# Editing a minibinder against a Nocardioides single-stranded DNA-binding protein

The target is a single-stranded DNA-binding protein from Nocardioides, or possibly one domain of it. Proteins of this family coat exposed DNA strands during replication and repair.

Target sequence: MNDSTITVRGWIGGDVDLRKAGEVPVASFRLACTPRRFNPRTETWSESGTQWYTVTCWRGLGQNAARSLRRGDPVVVHGRLELRTYVNGNNVEVEALEIEASAVGHDLSRGTSQFTRTPKQQPEPTEPTEQPGQPDRPVAETPAA

The starting design is a helical minibinder of 73 residues: NAEFRRSEELVREVFRKYGDPKEGEEFLAFVRRNPKNREEFMRMMENFRDLDPSDRKALLAILKERLKEMKAQ

Predicted structure:
């Protein structure tokens, strides 16, 4: 059976939840998308209702998503689409659109972003970390709010 | 302070136009009540300043979900 794939632009609607399934990191977040629809009666485009997706990011992608993405961020998500049915806390059957993401990034049509490469982690002894004692006067600075 | 008031006005406008104004006031009460909620609110609202209409509906959806979360705490 061929998997369905999707690319969705939207806004992150809740905190990125980072957890572990066994030893495997996995992050999830809600994505709100309000697509535009053509209205043939008026021959105009209008906004439809908001569609919600639950986005799941495994392993390194999940860790990077949790460090990079926050509620209200505009993002593009690409991945495998799955429709799931479950019973909520009120004993009602509900359907959920889920995306197992292969890629997530800030939507640069809406702003800018800084990229930091994922560091490699190796099981090595850490060398002593002494910064060279620069005689420069230390800047007494309280953290900015 | 002025930024907080502008963000409050945007929330009220969005709930009045696309949602339930009563929910908007409830949301703002939860934000004012807890400093962590207030800090997160201000950070998020920076992303929604120059909105087009589709972004305003997305903002409403996000605020409603956040209201559900704060009520469940």
């Amino acid at each position: 059976m061929n998997d369905s794939t999707i690319t969705v632009r939207g806004w992150i609607g809740g905190d990125v939840d980072l957890r572990k399934a066994g030893e495997v990191p996995v992050a999830s977040f809600r994505l709100a998308c309000t697509p535009r629809r053509f209205n043939p009666r008026t021959e105009t485009w209008s906004e439809s209702g908001t569609q919600w997706y639950t986005v799941t990011c495994w392993r390194g992608l999940g860790q990077n998503a949790a460090r990079s993405l926050r509620r209200g961020d505009p993002v593009v998500v690409h991945g495998r689409l799955e429709l799931r049915t479950y019973v909520n806390g009120n004993n009602v059957e509900v359907e959920a659109l889920e995306i197992e993401a292969s890629a997530v990034g800030h939507d640069l049509s809406r702003g800018t972003s800084q990229f930091t490469r994922t560091p490699k982690q190796q099981p090595e002894p850490t060398e002593p970390t002494e910064q060279p004692g620069q005689p420069d006067r230390p800047v007494a600075e309280t953290p900015a709010a | 302070n002025a930024e907080f008031r502008r963000s409050e006005e945007l929330v009220r406008e969005v709930f009045r136009k696309y949602g339930d104004p009563k929910e908007g006031e409830e949301f703002l009460a939860f934000v004012r009540r807890n400093p962590k909620n207030r800090e997160e609110f201000m950070r998020m609202m920076e992303n929604f300043r120059d909105l087009d209409p589709s972004d305003r509906k997305a903002l409403l959806a996000i605020l409603k979900e956040r209201l559900k979360e704060m009520k469940a705490q």

The site spans several target strands and their neighbouring loops. The strands present Trp11, Trp52, Arg30 and Arg36, while the loops contribute Asp15, Thr34, Thr50, Arg71 and Arg110. The binder meets this surface with helices 3 and 4.

All structures and changes in binding described here come from computation, not experiment. Each mutant is built on, and compared with, the best design so far, called the incumbent.

## 1. Phe48→Tyr

Phe48, on binder helix 3, rests against the target's Trp11 and Gly72. The predicted effect of making it tyrosine is negative, and the starting design remains the incumbent. The mutant cannot be placed on the target with confidence. The added hydroxyl may lack room or a hydrogen-bonding partner there.

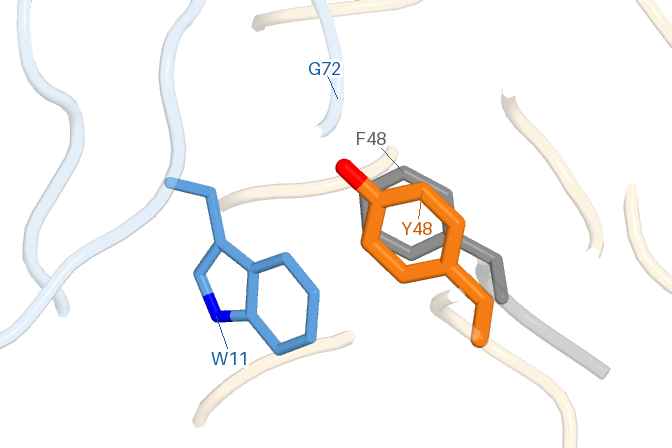
Phe48→Tyr beside Trp11 and Gly72, with the old side chain gray, the new one orange and target residues blue. Only one of the repeated predictions is pictured each time, with dashes for its possible hydrogen bonds; only those that persist from model to model count as bonds in the text.

## 2. Glu40→Asp

Also on helix 3, Glu40 forms a salt bridge with the target's Arg71 while lying near the like-charged Asp15. Shortening it has a negative predicted effect, so the edit is dropped. Asp40 loses the bridge but stays close to Asp15. Glutamate's extra methylene probably provides the reach that makes an acid worthwhile here.

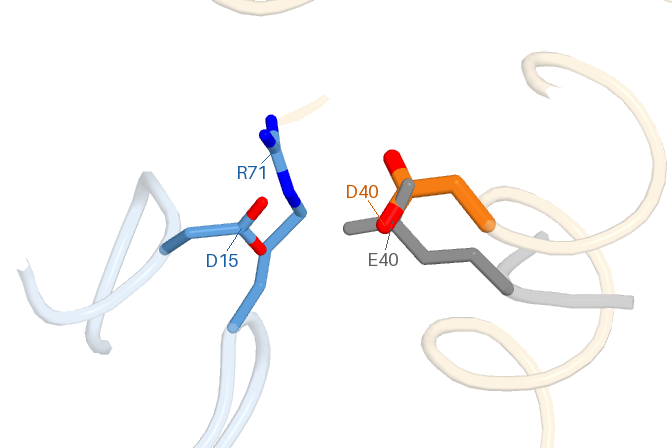
Glu40→Asp with the target's Asp15 and Arg71.

## 3. Lys57→Glu + Ala58→Met

On helix 4, Lys57 lies against the target's Thr34 and Glu47, and Ala58 touches its Trp11. Together the edits have a strongly negative predicted effect, and neither is kept. No reliable bound structure emerges. Glu57 could be repelled by the target's Glu47, and methionine could crowd Trp11, but this mutant cannot separate the two possibilities.

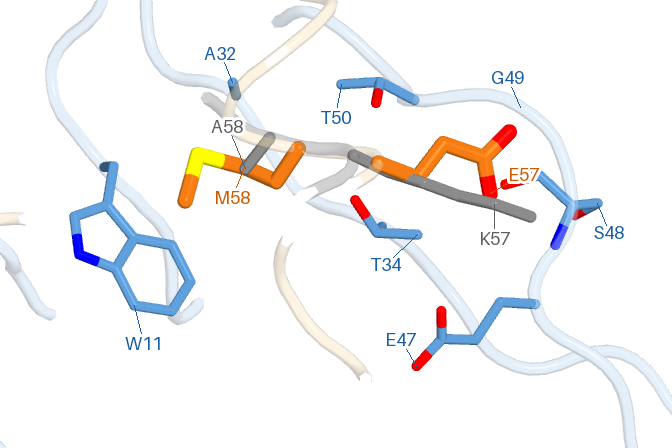
Lys57→Glu + Ala58→Met near the target's Trp11, Thr34, Glu47 and Thr50.

## 4. Ala61→Gln + Glu69→Thr

Further along helix 4, Ala61 sits against the target's Thr50 and Trp52, and Glu69 pairs with its Arg71. The prediction is sharply negative, leaving the incumbent in place. The binding arrangement becomes uncertain. Glutamine may be too large for its spot, and threonine cannot form a salt bridge, so either edit or both could be responsible.

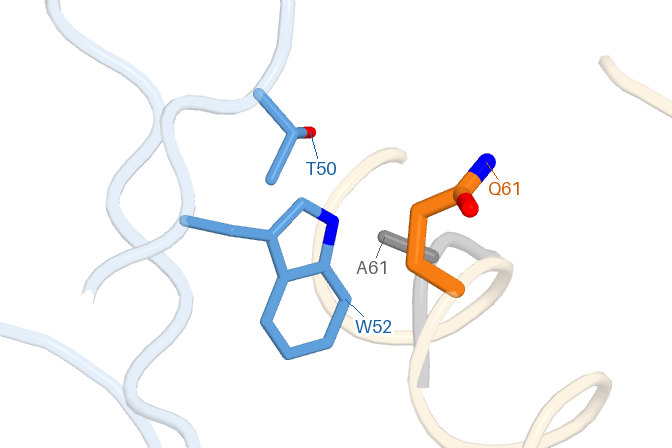
Ala61→Gln with the target's Thr50 and Trp52.

## 5. Ser54→Ala

Ser54, early in helix 4, makes a backbone hydrogen bond with the target's Glu47. Here the predicted effect is positive, and the mutant becomes the incumbent. Ala54 nestles against the target's Thr34 and Arg36, and the backbone hydrogen bond now involves Thr34. A methyl group may fit these neighbours better than a hydroxyl-bearing side chain, and alanine also generally favors helices.

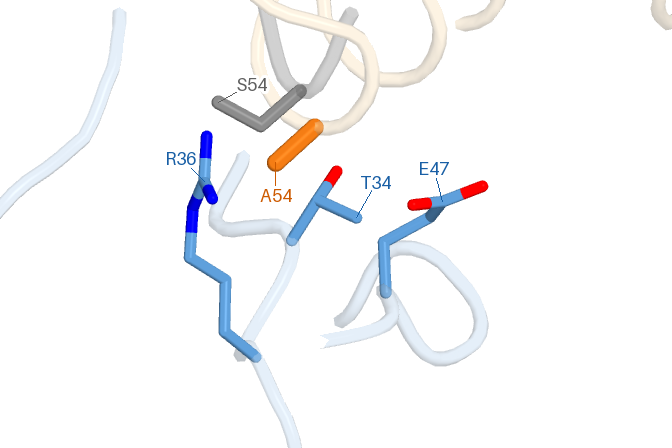
Ser54→Ala among the target's Thr34, Arg36 and Glu47.

## 6. Phe48→His

This edit returns to the binder's Phe48, which contacts the target's Trp11 and Gly72. Histidine's predicted effect is large and negative, so phenylalanine stays. As with tyrosine, the model finds no convincing placement. Both replacements bring polar atoms into the contact, suggesting that it needs a fully nonpolar ring.

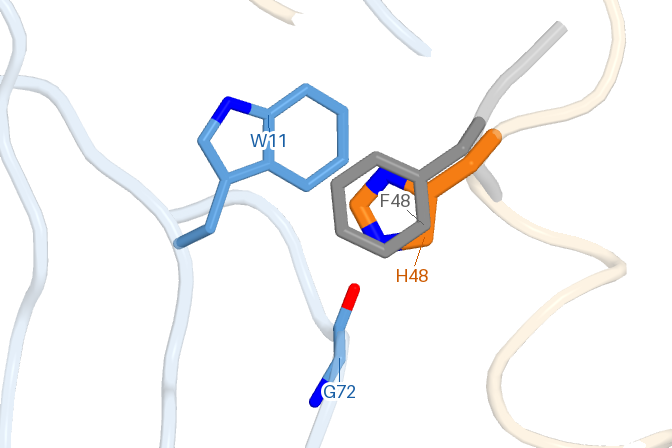
Phe48→His next to the target's Trp11 and Gly72.

## 7. Asn47→Gln + Ala58→Val

Asn47, on helix 3, touches the target's Gly72 and hydrogen-bonds to its backbone and to Asp73. In the incumbent, Ala58 touches the target's Trp11 and makes a backbone hydrogen bond with Thr34. The pair's predicted effect is negative, and both edits are discarded.

Gln47 still touches Gly72 but loses the hydrogen bonds. Val58 contacts the target's Trp11 and Cys33 without the bond to Thr34. Trp11 also loses its hydrogen bond to the binder's Asp55 and its contact with Ile62. The larger side chains may disturb a close fit, though their shares are unresolved.

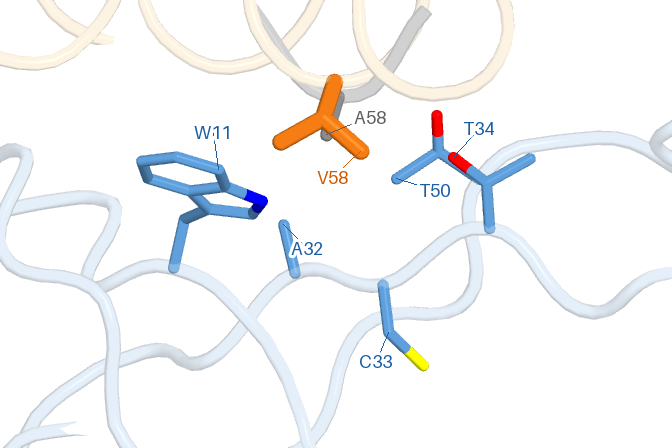
Ala58→Val with the target's Trp11, Cys33 and Thr34.

## 8. Glu69→Arg

The binder's Glu69 forms a salt bridge with the target's Arg71. Reversing its charge gives a strongly negative predicted effect, and the incumbent stands. No trustworthy complex is obtained, plausibly because attraction to Arg71 becomes repulsion. Losing this bridge could also have contributed in mutant 4.

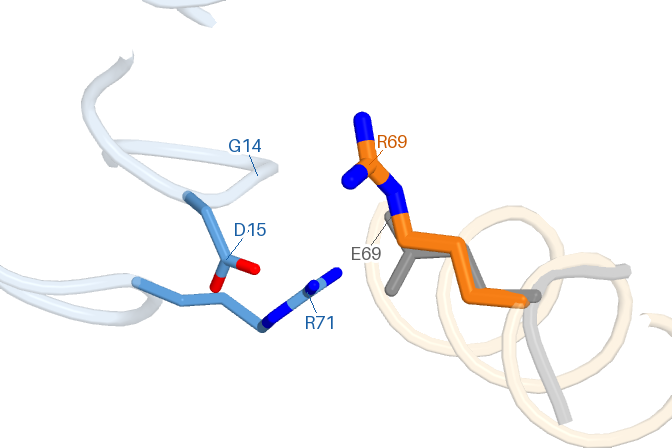
Glu69→Arg, laid onto the earlier design's pose, with the target's Gly14, Asp15 and Arg71.

## 9. Glu65→Gln

Glu65, on helix 4, pairs with the target's Arg30. The effect on predicted binding is negative, so glutamate is retained. Gln65 lies against the target's Trp52 and makes no salt bridge. Because the two side chains are nearly the same shape, the missing charge is the likely cause.

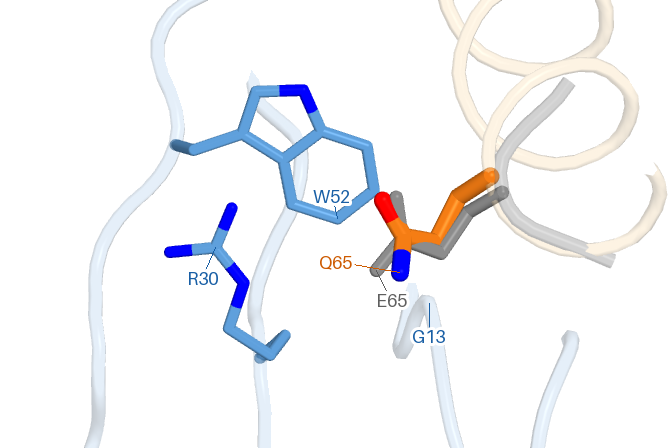
Glu65→Gln near the target's Arg30 and Trp52.

## 10. Glu65→Ile

The same binder glutamate, partner of the target's Arg30, now becomes a branched hydrocarbon. The predicted effect is heavily negative, and the edit is rejected. The model no longer docks the binder confidently. Isoleucine lacks both the charge and the polar groups that glutamine preserves, which may explain the larger penalty beside an arginine.

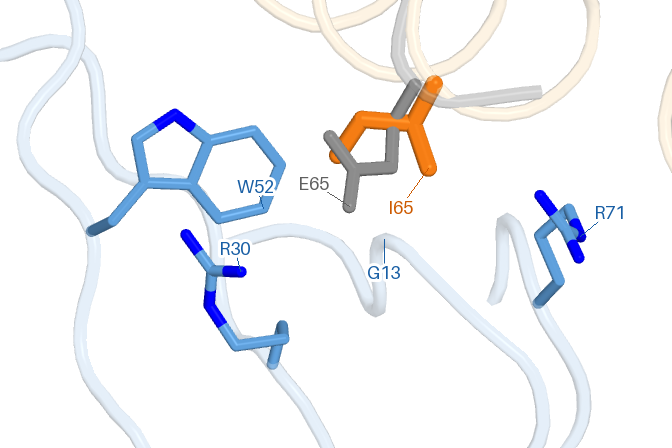
Glu65→Ile with the target's Gly13, Arg30, Trp52 and Arg71.

## 11. Ala58→Val

This mutant changes only the binder's Ala58, which touches the target's Trp11 and makes a backbone hydrogen bond with Thr34. The predicted effect comes out negative, and alanine remains. Val58 again contacts Trp11 and Cys33, while the Thr34 bond and the bond from the binder's Asp55 to Trp11 disappear. Valine alone is therefore enough to hurt, probably by wedging the helix out of position. The cost of Asn47→Gln remains unknown.

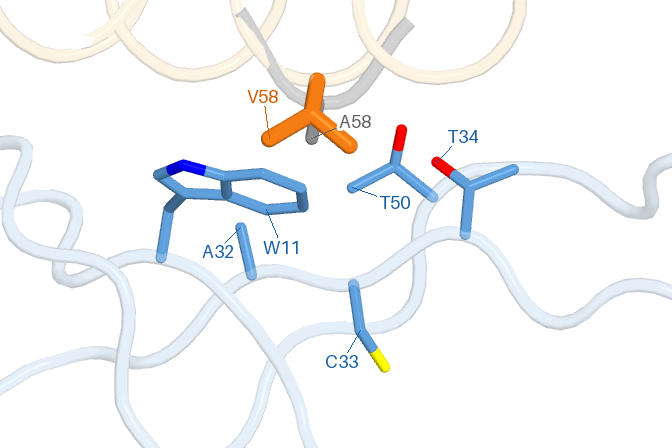
Ala58→Val beside the target's Trp11, Cys33 and Thr34.

## 12. Asp52→Lys

Asp52, in the binder loop before helix 4, forms a salt bridge with the target's Arg36 in the incumbent. Lysine has a negative predicted effect and is not carried forward. It finds no lasting partner on the target, and the binder's Asp55 again loses its hydrogen bond to Trp11. The bridge may help hold the start of helix 4 in place.

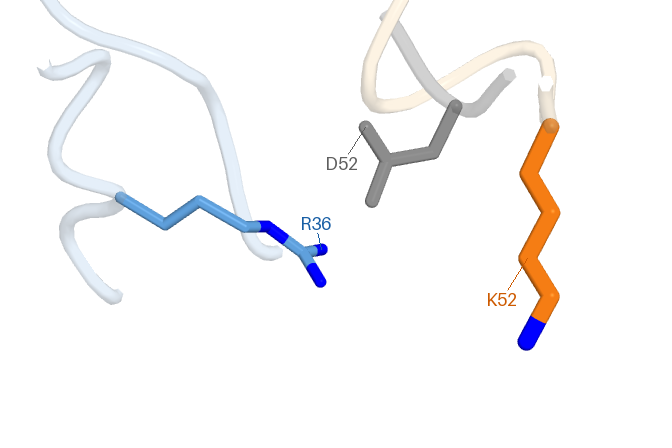
Asp52→Lys with the target's Arg36.

## 13. Ser7→Asn + Arg66→Trp

Ser7, on helix 1, has no persistent contact with the target. Arg66, on helix 4, presses against the target's Arg71 despite their like charges. The predicted effect is large and positive, and both edits enter the new incumbent.

Asn7 likewise makes no stable contact. Trp66 lies against Arg71, while the binder's Glu69 now approaches the like-charged target Asp15. Replacing repulsion with an aromatic ring, which can interact favorably with arginine, is a plausible explanation. Neither edit is tested alone, however, so the gain belongs to the pair.

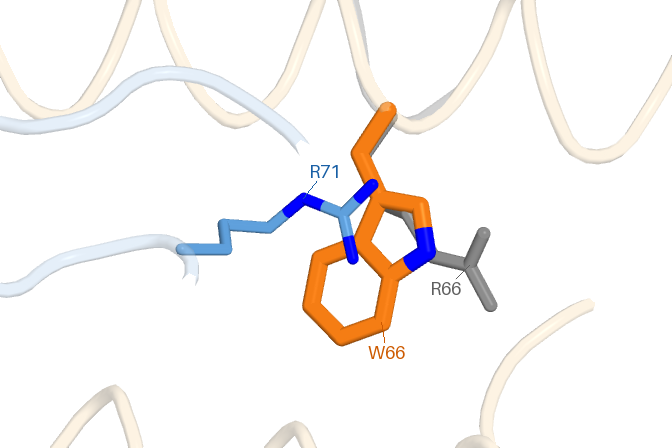
Arg66→Trp with the target's Arg71.

## 14. Ile62→Gly

Ile62, in the middle of helix 4, contacts the target's Trp11, Gly13 and Arg71. Removing its side chain has a severely negative predicted effect, so isoleucine stays. Gly62 only grazes the target's Gly13, Trp52 and Arg71. It probably leaves a cavity in the interface, and glycine's flexibility may also weaken the helix.

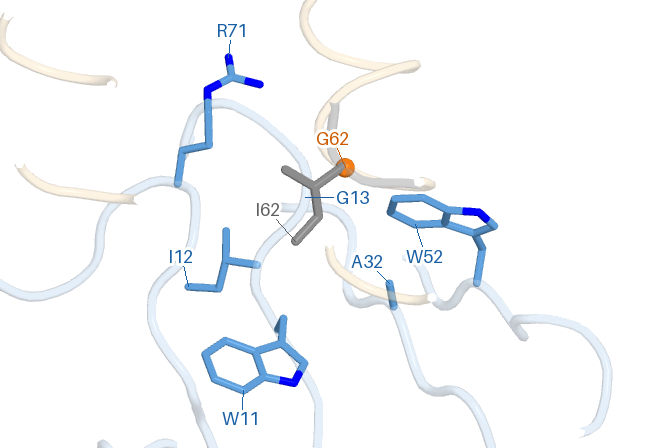
Ile62→Gly among the target's Trp11, Gly13, Trp52 and Arg71.

## 15. Ala61→Ile

The binder's Ala61 fits against the target's Thr50 and Trp52. With isoleucine the prediction is strongly negative, and the incumbent is unchanged. Ile61 touches the same residues, but the binder's Ala54 loses contact with the target's Thr34 and Arg36, and Asp55 loses its bond to Trp11. Extra bulk seems to lever the start of the helix away.

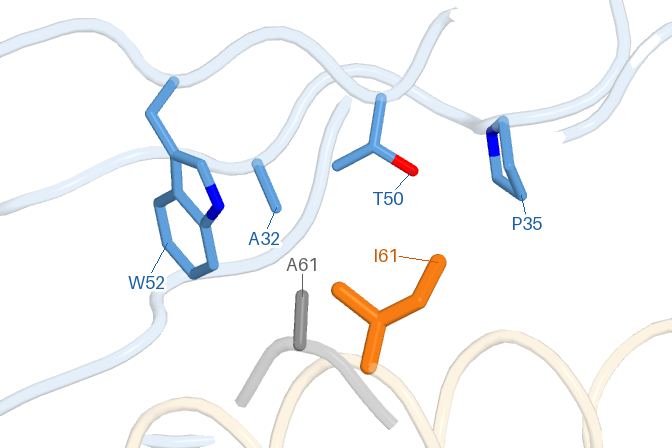
Ala61→Ile with the target's Ala32, Pro35, Thr50 and Trp52.

## 16. Ala61→Asn

Here the same alanine, next to the target's Thr50 and Trp52, becomes a polar amide. The predicted effect is negative, and the edit is set aside. Asn61 touches and hydrogen-bonds to Thr50 but loses contact with Trp52. The new bond apparently cannot make up for a poorer fit. Every replacement tried here is larger than alanine, consistent with a tight space.

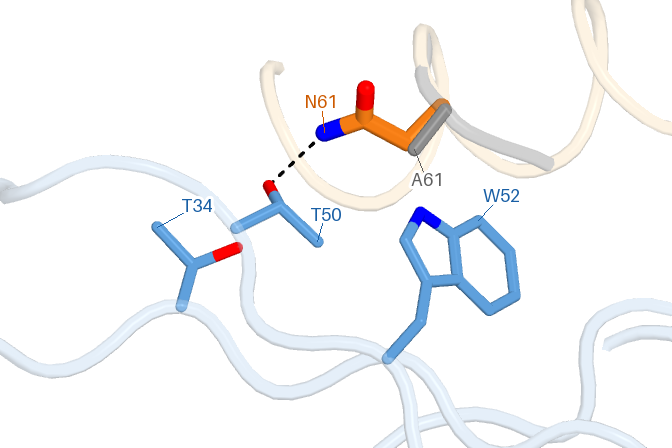
Ala61→Asn near the target's Thr34, Thr50 and Trp52.

## The resulting design

The best design overall is mutant 13, which carries Ser7→Asn + Ser54→Ala + Arg66→Trp. Its predicted binding is much better than that of the starting design, and its interface is modelled with confidence.

Final sequence: NAEFRRNEELVREVFRKYGDPKEGEEFLAFVRRNPKNREEFMRMMENFRDLDPADRKALLAILKEWLKEMKAQ

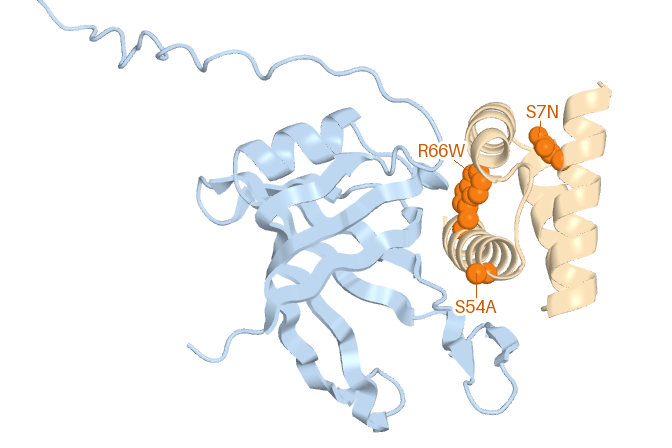
The whole final complex, with the target pale blue, the binder pale orange and side chains that differ from the start as orange spheres.

## What this target wants from a binder

The predictions favor a close-fitting, nonpolar centre around the target's Trp11 and Trp52. The binder supplies it with a plain aromatic ring at 48, a substantial hydrophobic side chain at 62, and alanines at 58 and 61. Alanine is also preferred to serine at 54, against the target's Thr34 and Arg36.

Around this centre, the predictions favor acids facing the target's arginines. Binder Glu40 and Glu69 pair with Arg71, and Asp55 pairs with Arg110 while hydrogen-bonding to Trp11, although Asp55 itself is never varied. Glu65 and Asp52 also fare better than their replacements, though their earlier bridges to the target's Arg30 and Arg36 are absent from the final model. Tryptophan at binder position 66 appears to suit Arg71, with the caveat that it arrives together with Asn7.

The computed results argue against polar rings at 48, extra bulk at 58 or 61, glycine at 62, a shorter acid at 40, a neutral residue at 65, and positive charge at 52 or 69.